A site that mixes nonpolar side chains with polar and charged ones poses a double problem: a binder has to cover the greasy surface while leaving the polar groups with partners or with water. Such a site, mostly helical, was the one presented to a nanobody by a YdhG-like domain-containing protein from Cytophagia. All structures and effects on binding here were computed, not measured, and may be mistaken.

Target sequence: MVEYADADDFLASQTPEIRQLLSYVRQLVMVAHPKMRERFMYNNTLFFMCLDYVCYFGKIQKTKGVEIAFVKGFLLKDEAGVLESKGRKIIRGMTFQNLKDFQAREEAFLEVLQEAILLNETQPQKTFAKIMFERRKK

Starting nanobody: QLQLVESGGGLVQAGGSMRLSCAASGTIENKLLGWHRQAPGKQRELVAKILYDIEFYDDSVKGRFTISRDNTKNTVYLQMNSLKVEDTAVYYCAALRLFYRLQRYWGQGTQVTVSS

Co-folded model of the target and the binder:
Amino acid sequence: MVEYADADDFLASQTPEIRQLLSYVRQLVMVAHPKMRERFMYNNTLFFMCLDYVCYFGKIQKTKGVEIAFVKGFLLKDEAGVLESKGRKIIRGMTFQNLKDFQAREEAFLEVLQEAILLNETQPQKTFAKIMFERRKK
Amino acid sequence: QLQLVESGGGLVQAGGSMRLSCAASGTIENKLLGWHRQAPGKQRELVAKILYDIEFYDDSVKGRFTISRDNTKNTVYLQMNSLKVEDTAVYYCAALRLFYRLQRYWGQGTQVTVSS
Repeated sequence: MVEYADADDFLASQTPEIRQLLSYVRQLVMVAHPKMRERFMYNNTLFFMCLDYVCYFGKIQKTKGVEIAFVKGFLLKDEAGVLESKGRKIIRGMTFQNLKDFQAREEAFLEVLQEAILLNETQPQKTFAKIMFERRKK
Repeated sequence: QLQLVESGGGLVQAGGSMRLSCAASGTIENKLLGWHRQAPGKQRELVAKILYDIEFYDDSVKGRFTISRDNTKNTVYLQMNSLKVEDTAVYYCAALRLFYRLQRYWGQGTQVTVSS
């Protein structure tokens, strides 16, 4: 079985350490704004949306952890310099090995998350779909 | 704006138990709640935190301390069992508002003293 039915089943399939990390971050993101919504997509990808896409759980690697990726990462100031491009033009992320690693950098993650939410609220015309469409013209 | 008031501290023998309470002046339901402690001459450190029903503990207290909350009473608790002398500290209640703007709130602290 390659695809899980929902986010709960997907999280339950993970190792205890990754499940603990993802469960915490999922709840943290969901309470960061009253209009935050989650959508579990094809290929077992859990997206978070507030007016537009905000972030998602990226690649899970048992030895390197989980990337939490921001779909409009290139537009974020990221004053603390914590986002990684990994050669991507649009998306930026933070990679966490486990919950303890996340807790050590939790405030930095929350600042980036708040900036991403604010971007959607103040620049609603810069939707992820439009950005991806314009990128394809290059 | 949000005020936090701790209670329940005091003197207790090593091996004993104690329950701290933190009364909030407003809703705690949508906040990241925690207990921190500061021993003499040391930096304040996280003891436990709770987000809805998800609990996290520092390794030094795991299995001995339990954080909980009662949203209807706007109260956060820390049940401390099997207390050790090294648990002696001022314990602070904390709340982090995540919506709109990050805002951290602290209580005034309550002294816990564990005697051998």

Numbering ran sequentially along each chain, not by an antibody scheme. At the start, the binder's CDR2 residues Leu51, Tyr52, Ile54 and Phe56 lay around target Tyr24, Gln27 and Val31, while CDR3 residues Leu98, Phe99 and Leu102 covered the area around target Leu28, Pro34 and Leu110. Binder Lys49 and Asp59 formed salt bridges with target Glu106 and Lys100, respectively. Each candidate carried one swap and was ranked against the parent, the best design up to that point.

The L98I variant's predicted binding paralleled that of the parent, which was kept. In CDR3, Leu98 had rested against target Leu28 and Leu110, with a backbone hydrogen bond to Gln114. Isoleucine preserved these and added target Val31 and Ala32, but binder Leu102 lost contact with Gln114. The gains and the loss may have offset each other.

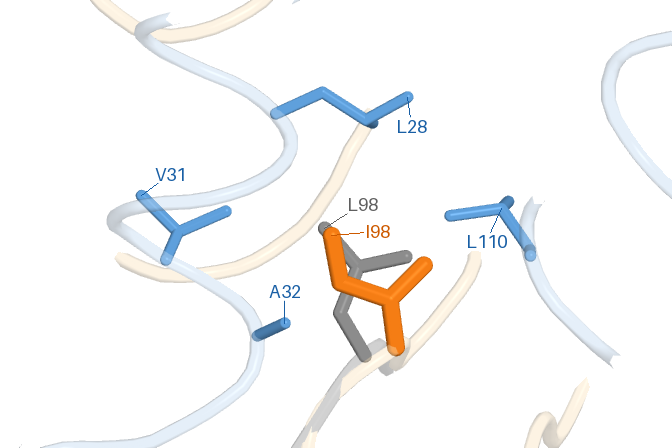
L98I, with the old side chain in gray, the new one in orange, and target Leu28, Val31, Ala32 and Leu110 in blue. The close-ups each come from a single predicted structure, whose polar contacts are dashed; some don't hold up in repeat predictions, and the text doesn't count them.

With L98S swapped in, the nanobody ended up a weaker predicted binder. Where leucine had nestled against target Leu28 and Leu110, the serine candidate could not be placed reliably. A small hydroxyl side chain was probably poor cover for these nonpolar residues, and Leu98 stayed.

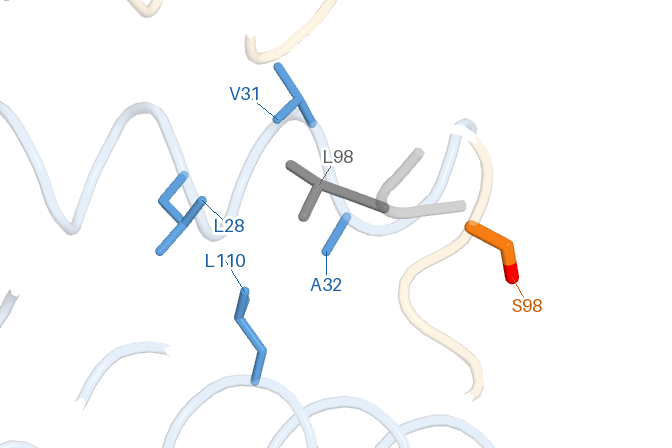
L98S beside target Leu28, Val31, Ala32 and Leu110.

Carrying Y52G, the nanobody was expected to bind more strongly than the parent, and it became the new parent. Tyr52 in CDR2 had leaned on target Gln27 and Val31, whereas glycine only grazed Gln27. Nearby, binder Ile54 gained contact with target Ser23. Removing the ring, or freeing the backbone, may have let the loop settle more comfortably along the helix.

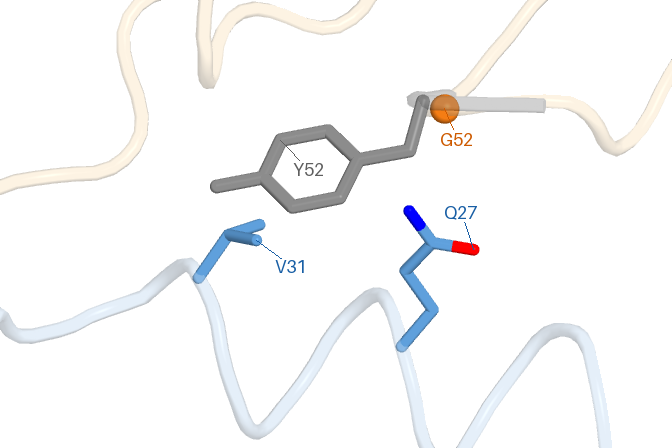
Y52G beside target Gln27 and Val31.

Where Y100G was made, modelled affinity was preserved, and the parent stood. Tyr100 in CDR3 had only brushed target Ala32, Gln114 and Glu121, and glycine made a backbone hydrogen bond to Gln114 instead. The ring apparently contributed little, and the new bond brought no net advantage.

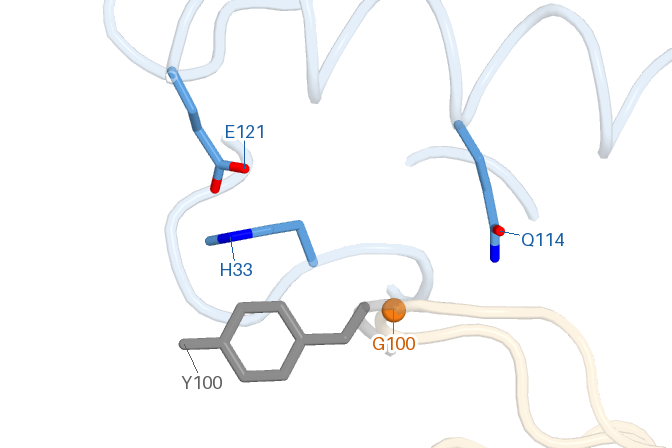
Y100G with target His33, Gln114 and Glu121.

When L102T was put into the binder, predicted affinity fell sharply. Leu102 in CDR3 had lain against target Leu110 and Gln114, and with threonine no dependable arrangement of the complex emerged. The shorter, more polar side chain probably could not replace leucine's nonpolar reach. The swap was dropped.

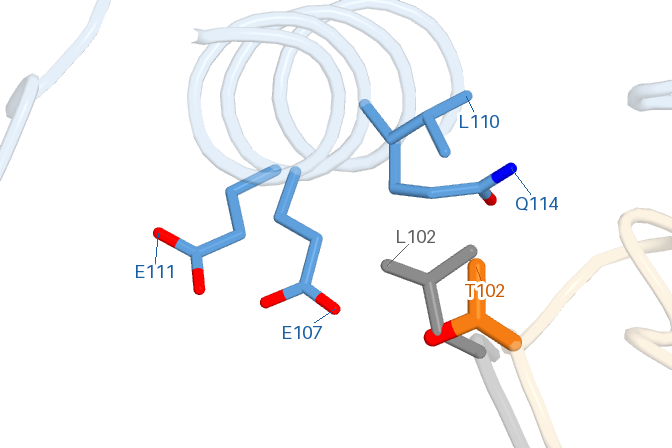
L102T with target Glu107, Leu110, Glu111 and Gln114.

The F99W variant matched the parent in computed binding and was not carried forward. Phe99 in CDR3 had sat on the target loop residues His33 and Pro34. Tryptophan kept Pro34, traded His33 for Ala32 and hydrogen-bonded to the backbone of target Val31. Aromatic faces pair well with proline rings, which may be why either residue served.

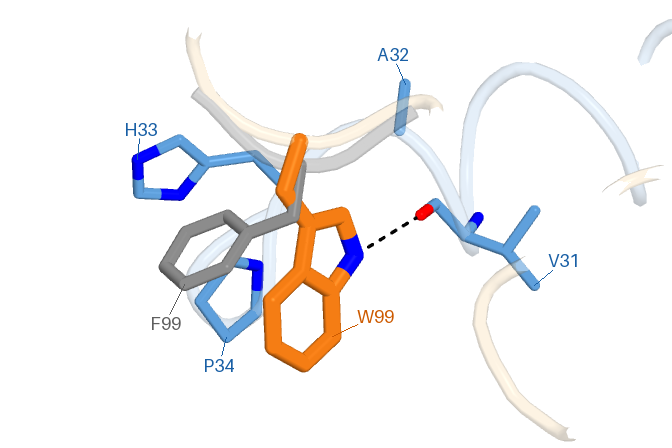
F99W with target Val31, Ala32, His33 and Pro34.

Swapping in L32W left a far weaker binder in the prediction, so the parent was retained. Binder Leu32, in CDR1, had made only glancing contact with target Tyr24 and Glu106. The tryptophan candidate gave no trustworthy bound structure. Light contact need not mean spare room, and the large indole may have crowded the target or the neighbouring binder loops.

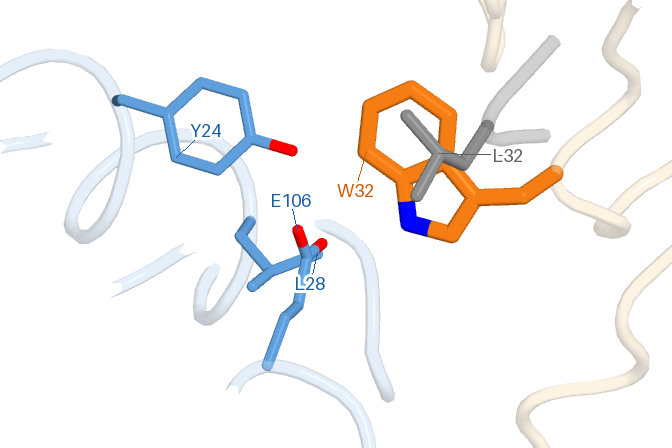
L32W with target Tyr24, Leu28 and Glu106.

Carrying L102S, the nanobody was predicted to bind much more weakly than the parent and was set aside. Leucine's contacts with target Leu110 and Gln114 gave way to an uncertain binding geometry. Together with the threonine result, this suggested that a small hydroxyl residue could not stand in for the hydrocarbon surface of Leu102.

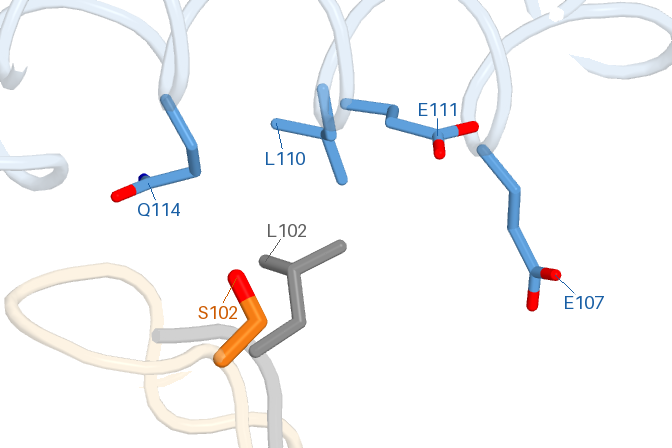
L102S with target Glu107, Leu110, Glu111 and Gln114.

Where L32V was made, computed affinity climbed steeply, and this candidate took over as the parent. Like leucine, valine only skimmed target Tyr24 and Glu106, adding a faint contact with Leu28. Elsewhere, binder Asn30 now met target Val31, and binder Leu98 met target Ala32. The benefit was plausibly indirect, with a more compact side chain letting the surrounding loops close onto the target.

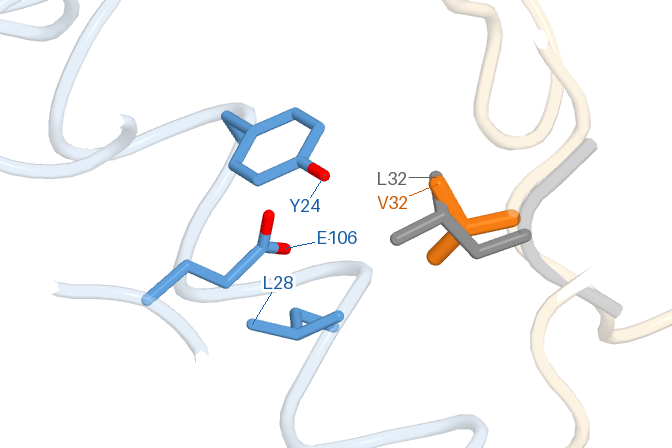
L32V with target Tyr24, Leu28 and Glu106.

When F99I went into the binder, modelled affinity dropped a long way, and Phe99 was kept. Phenylalanine had covered both His33 and Pro34 of the target, while isoleucine reached only Pro34. Tryptophan had also given up His33 without penalty, so the likelier cause was the loss of a broad aromatic face with nothing gained in return.

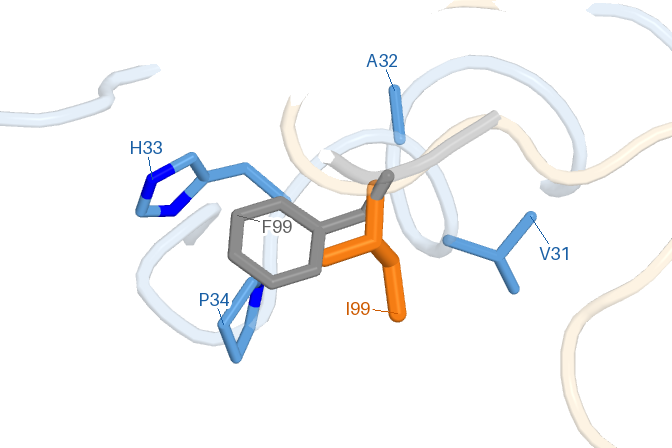
F99I with target Val31, Ala32, His33 and Pro34.

The Q103R variant's predicted binding was on a level with the parent's, and the swap was not adopted. Neither the binder's Gln103, in CDR3, nor the arginine replacing it held a lasting contact with the target. The added positive charge apparently had no partner.

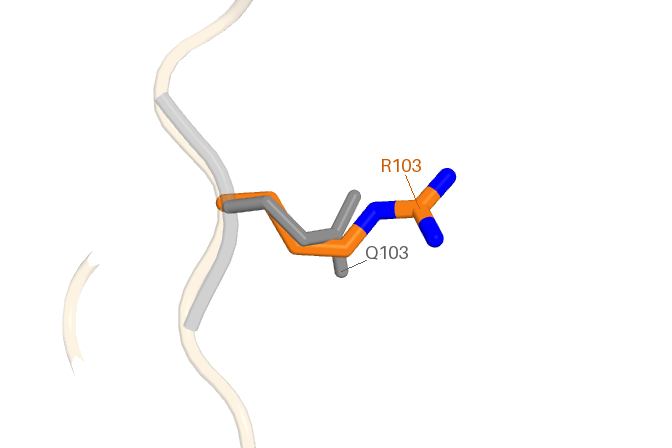
Q103R, with no target residue near enough to be drawn.

With I54Y swapped in, the candidate ended up weaker in computed binding and was passed over. Ile54 in CDR2 had fitted against target Ser23 and Tyr24. Tyrosine kept Ser23 but exchanged Tyr24 for Gln27. The longer ring seemed to suit this part of the helix less well, giving up an aromatic neighbour for a more polar one.

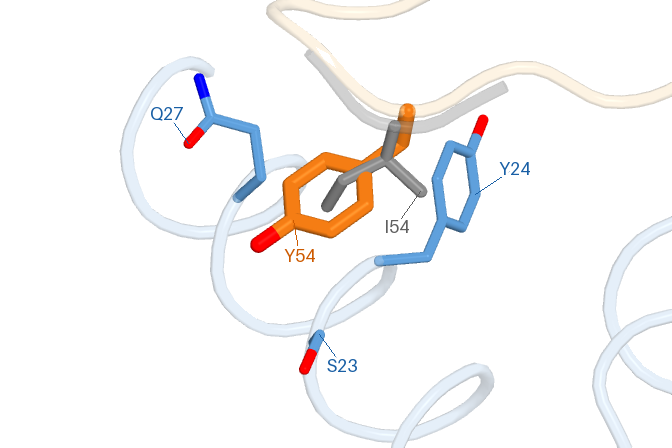
I54Y with target Ser23, Tyr24 and Gln27.

Carrying L98W, the nanobody was expected to be a far weaker binder than the parent, which remained in place. Tryptophan kept leucine's contacts with target Leu28, Val31, Ala32 and Leu110 and the backbone hydrogen bond to Gln114. It also bonded to the backbone of Leu28, and binder Glu55 gained a backbone hydrogen bond to target Gln20, although binder Leu102 lost Gln114. These contacts did not explain so large a penalty; strain from fitting the indole was one possibility.

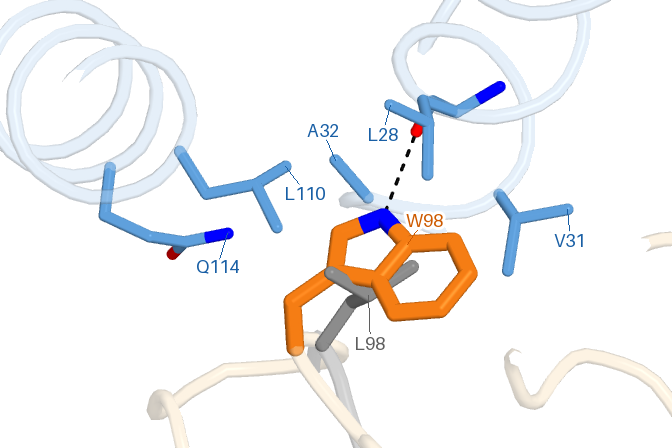
L98W with target Leu28, Val31, Ala32, Leu110 and Gln114.

Where L51N was made, predicted affinity held, and the parent was unchanged. Leu51 in CDR2 had pressed against target Tyr24, Gln27 and Leu28. Asparagine, of similar size, lost Leu28 but kept the others and hydrogen-bonded to the backbone of Tyr24. That bond may have compensated for the lost nonpolar contact.

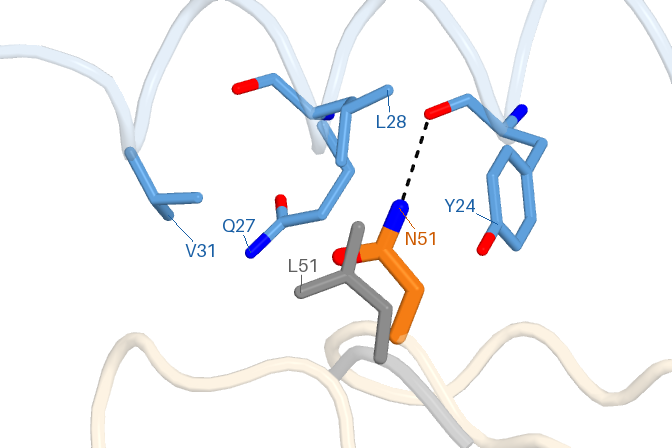
L51N with target Tyr24, Gln27, Leu28 and Val31.

When L51Y was put in, computed affinity fell heavily, and the candidate was discarded. Leucine had fitted among target Tyr24, Gln27 and Leu28, but the tyrosine variant could not be positioned with any certainty. A space that accepted leucine or asparagine was probably too small for a phenol ring.

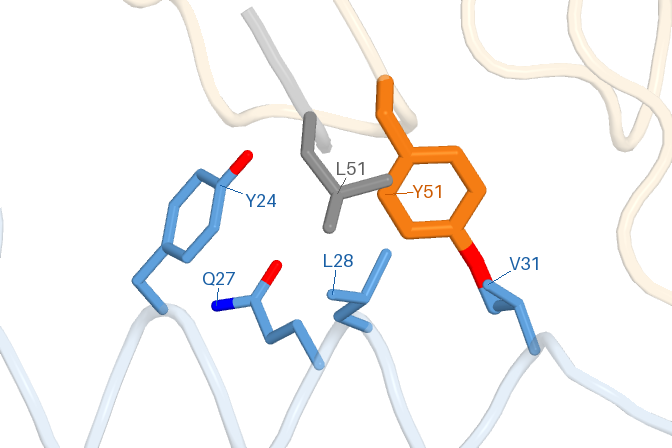
L51Y with target Tyr24, Gln27, Leu28 and Val31.

The Y100P variant outperformed the parent in predicted binding and replaced it. Tyrosine and proline alike made only marginal contact with target Gln114, so the contacts did not account for the gain. Proline restricts the backbone and may have steadied CDR3 in its bound shape. That would fit with glycine, which also removed the aromatic ring, having brought no improvement.

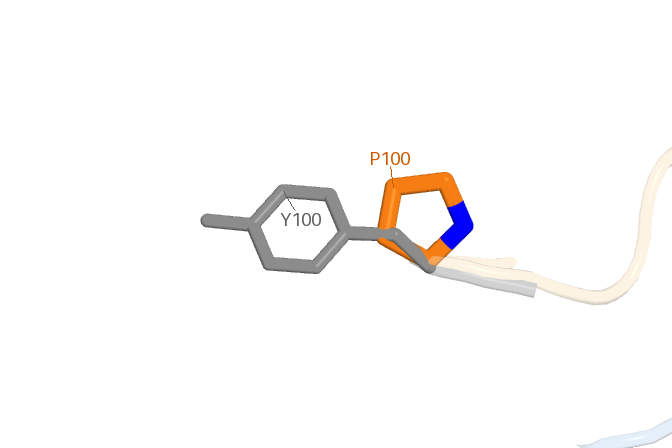
Y100P, with no target residue close enough to be drawn.

Swapping in L51Q gave a weaker modelled binder, and Leu51 stayed. Glutamine retained target Tyr24, Gln27 and Leu28, hydrogen-bonded to the backbone of Tyr24 and used its own backbone to bond to Gln27. Around it, binder Ile54 gained target Gln27, binder Leu98 traded target Leu28 for Val31, and binder Asn30 lost Val31. Being one carbon longer than asparagine, glutamine may have displaced its neighbours at a cost the hydrogen bonds did not repay.

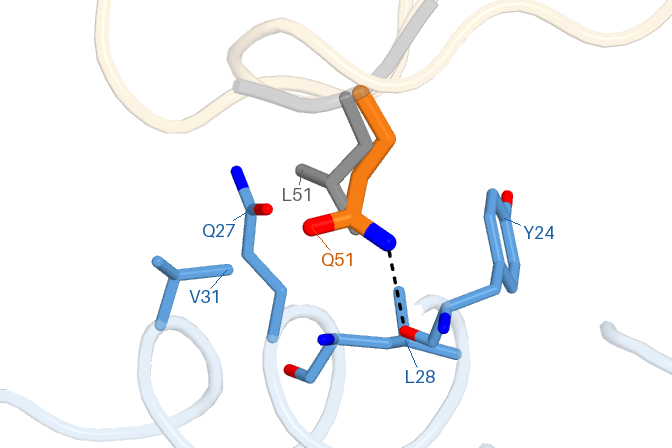
L51Q with target Tyr24, Gln27, Leu28 and Val31.

Where V32T was made, predicted affinity declined, and the parent kept valine. Both residues lay at the edge of contact with target Tyr24, Leu28 and Glu106, so the contacts did not distinguish them. Threonine has nearly valine's shape with a hydroxyl in place of a methyl, which suggested a cost for sheltering a polar group here.

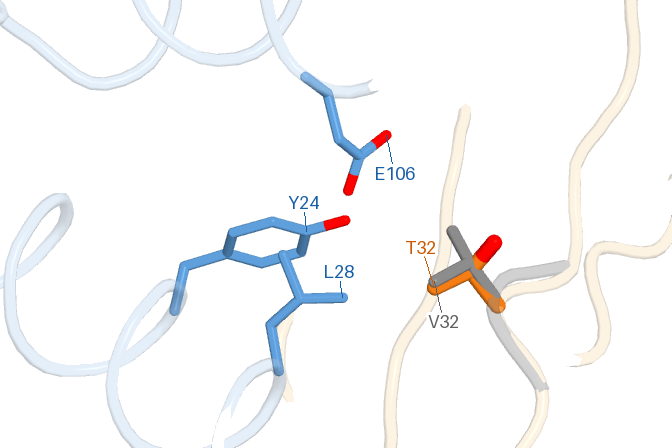
V32T with target Tyr24, Leu28 and Glu106.

The best design of the series was L32V+Y52G+Y100P. It ranked far above the start in predicted binding, and its interface was modelled with confidence.

Final nanobody: QLQLVESGGGLVQAGGSMRLSCAASGTIENKVLGWHRQAPGKQRELVAKILGDIEFYDDSVKGRFTISRDNTKNTVYLQMNSLKVEDTAVYYCAALRLFPRLQRYWGQGTQVTVSS

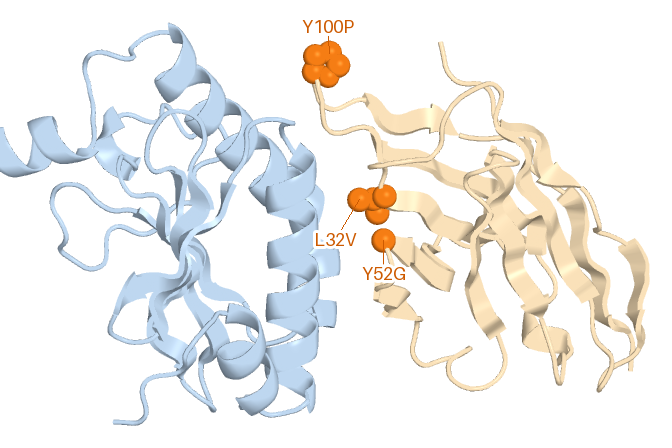
The whole final complex, with the target in pale blue, the binder in pale orange and the side chains that differ from the start as orange spheres.

Overall, the predictions favored a closely fitted nonpolar centre, much of it supplied by CDR3. Binder position 98 suited leucine or isoleucine against target Leu28 and Leu110, with its backbone bonded to Gln114. Position 99 suited an aromatic ring against target Pro34, and position 102 suited leucine against target Leu110, Glu111 and Gln114. In CDR2, position 51 did best with a side chain of leucine's or asparagine's size, and position 54 preferred isoleucine to tyrosine beside target Ser23 and Tyr24. In the final model, binder Phe56 rested on target Leu99, Lys100 and Gln103, and binder Lys49, Asp59 and Arg104 formed salt bridges with target Glu106, Lys100 and Glu107, respectively, though no swap tested their worth.

Around that centre, the predictions favored compact binder residues that made little contact themselves: valine at 32, glycine at 52 and proline at 100. They disfavored large rings at 32, 51, 54 and 98, small hydroxyl side chains in place of Val32, Leu98 or Leu102, glutamine at 51 and isoleucine at 99. No swap that added a hydrogen bond at its own position ranked above its parent, so size and fit appeared to be better guides against this target than extra polar contacts.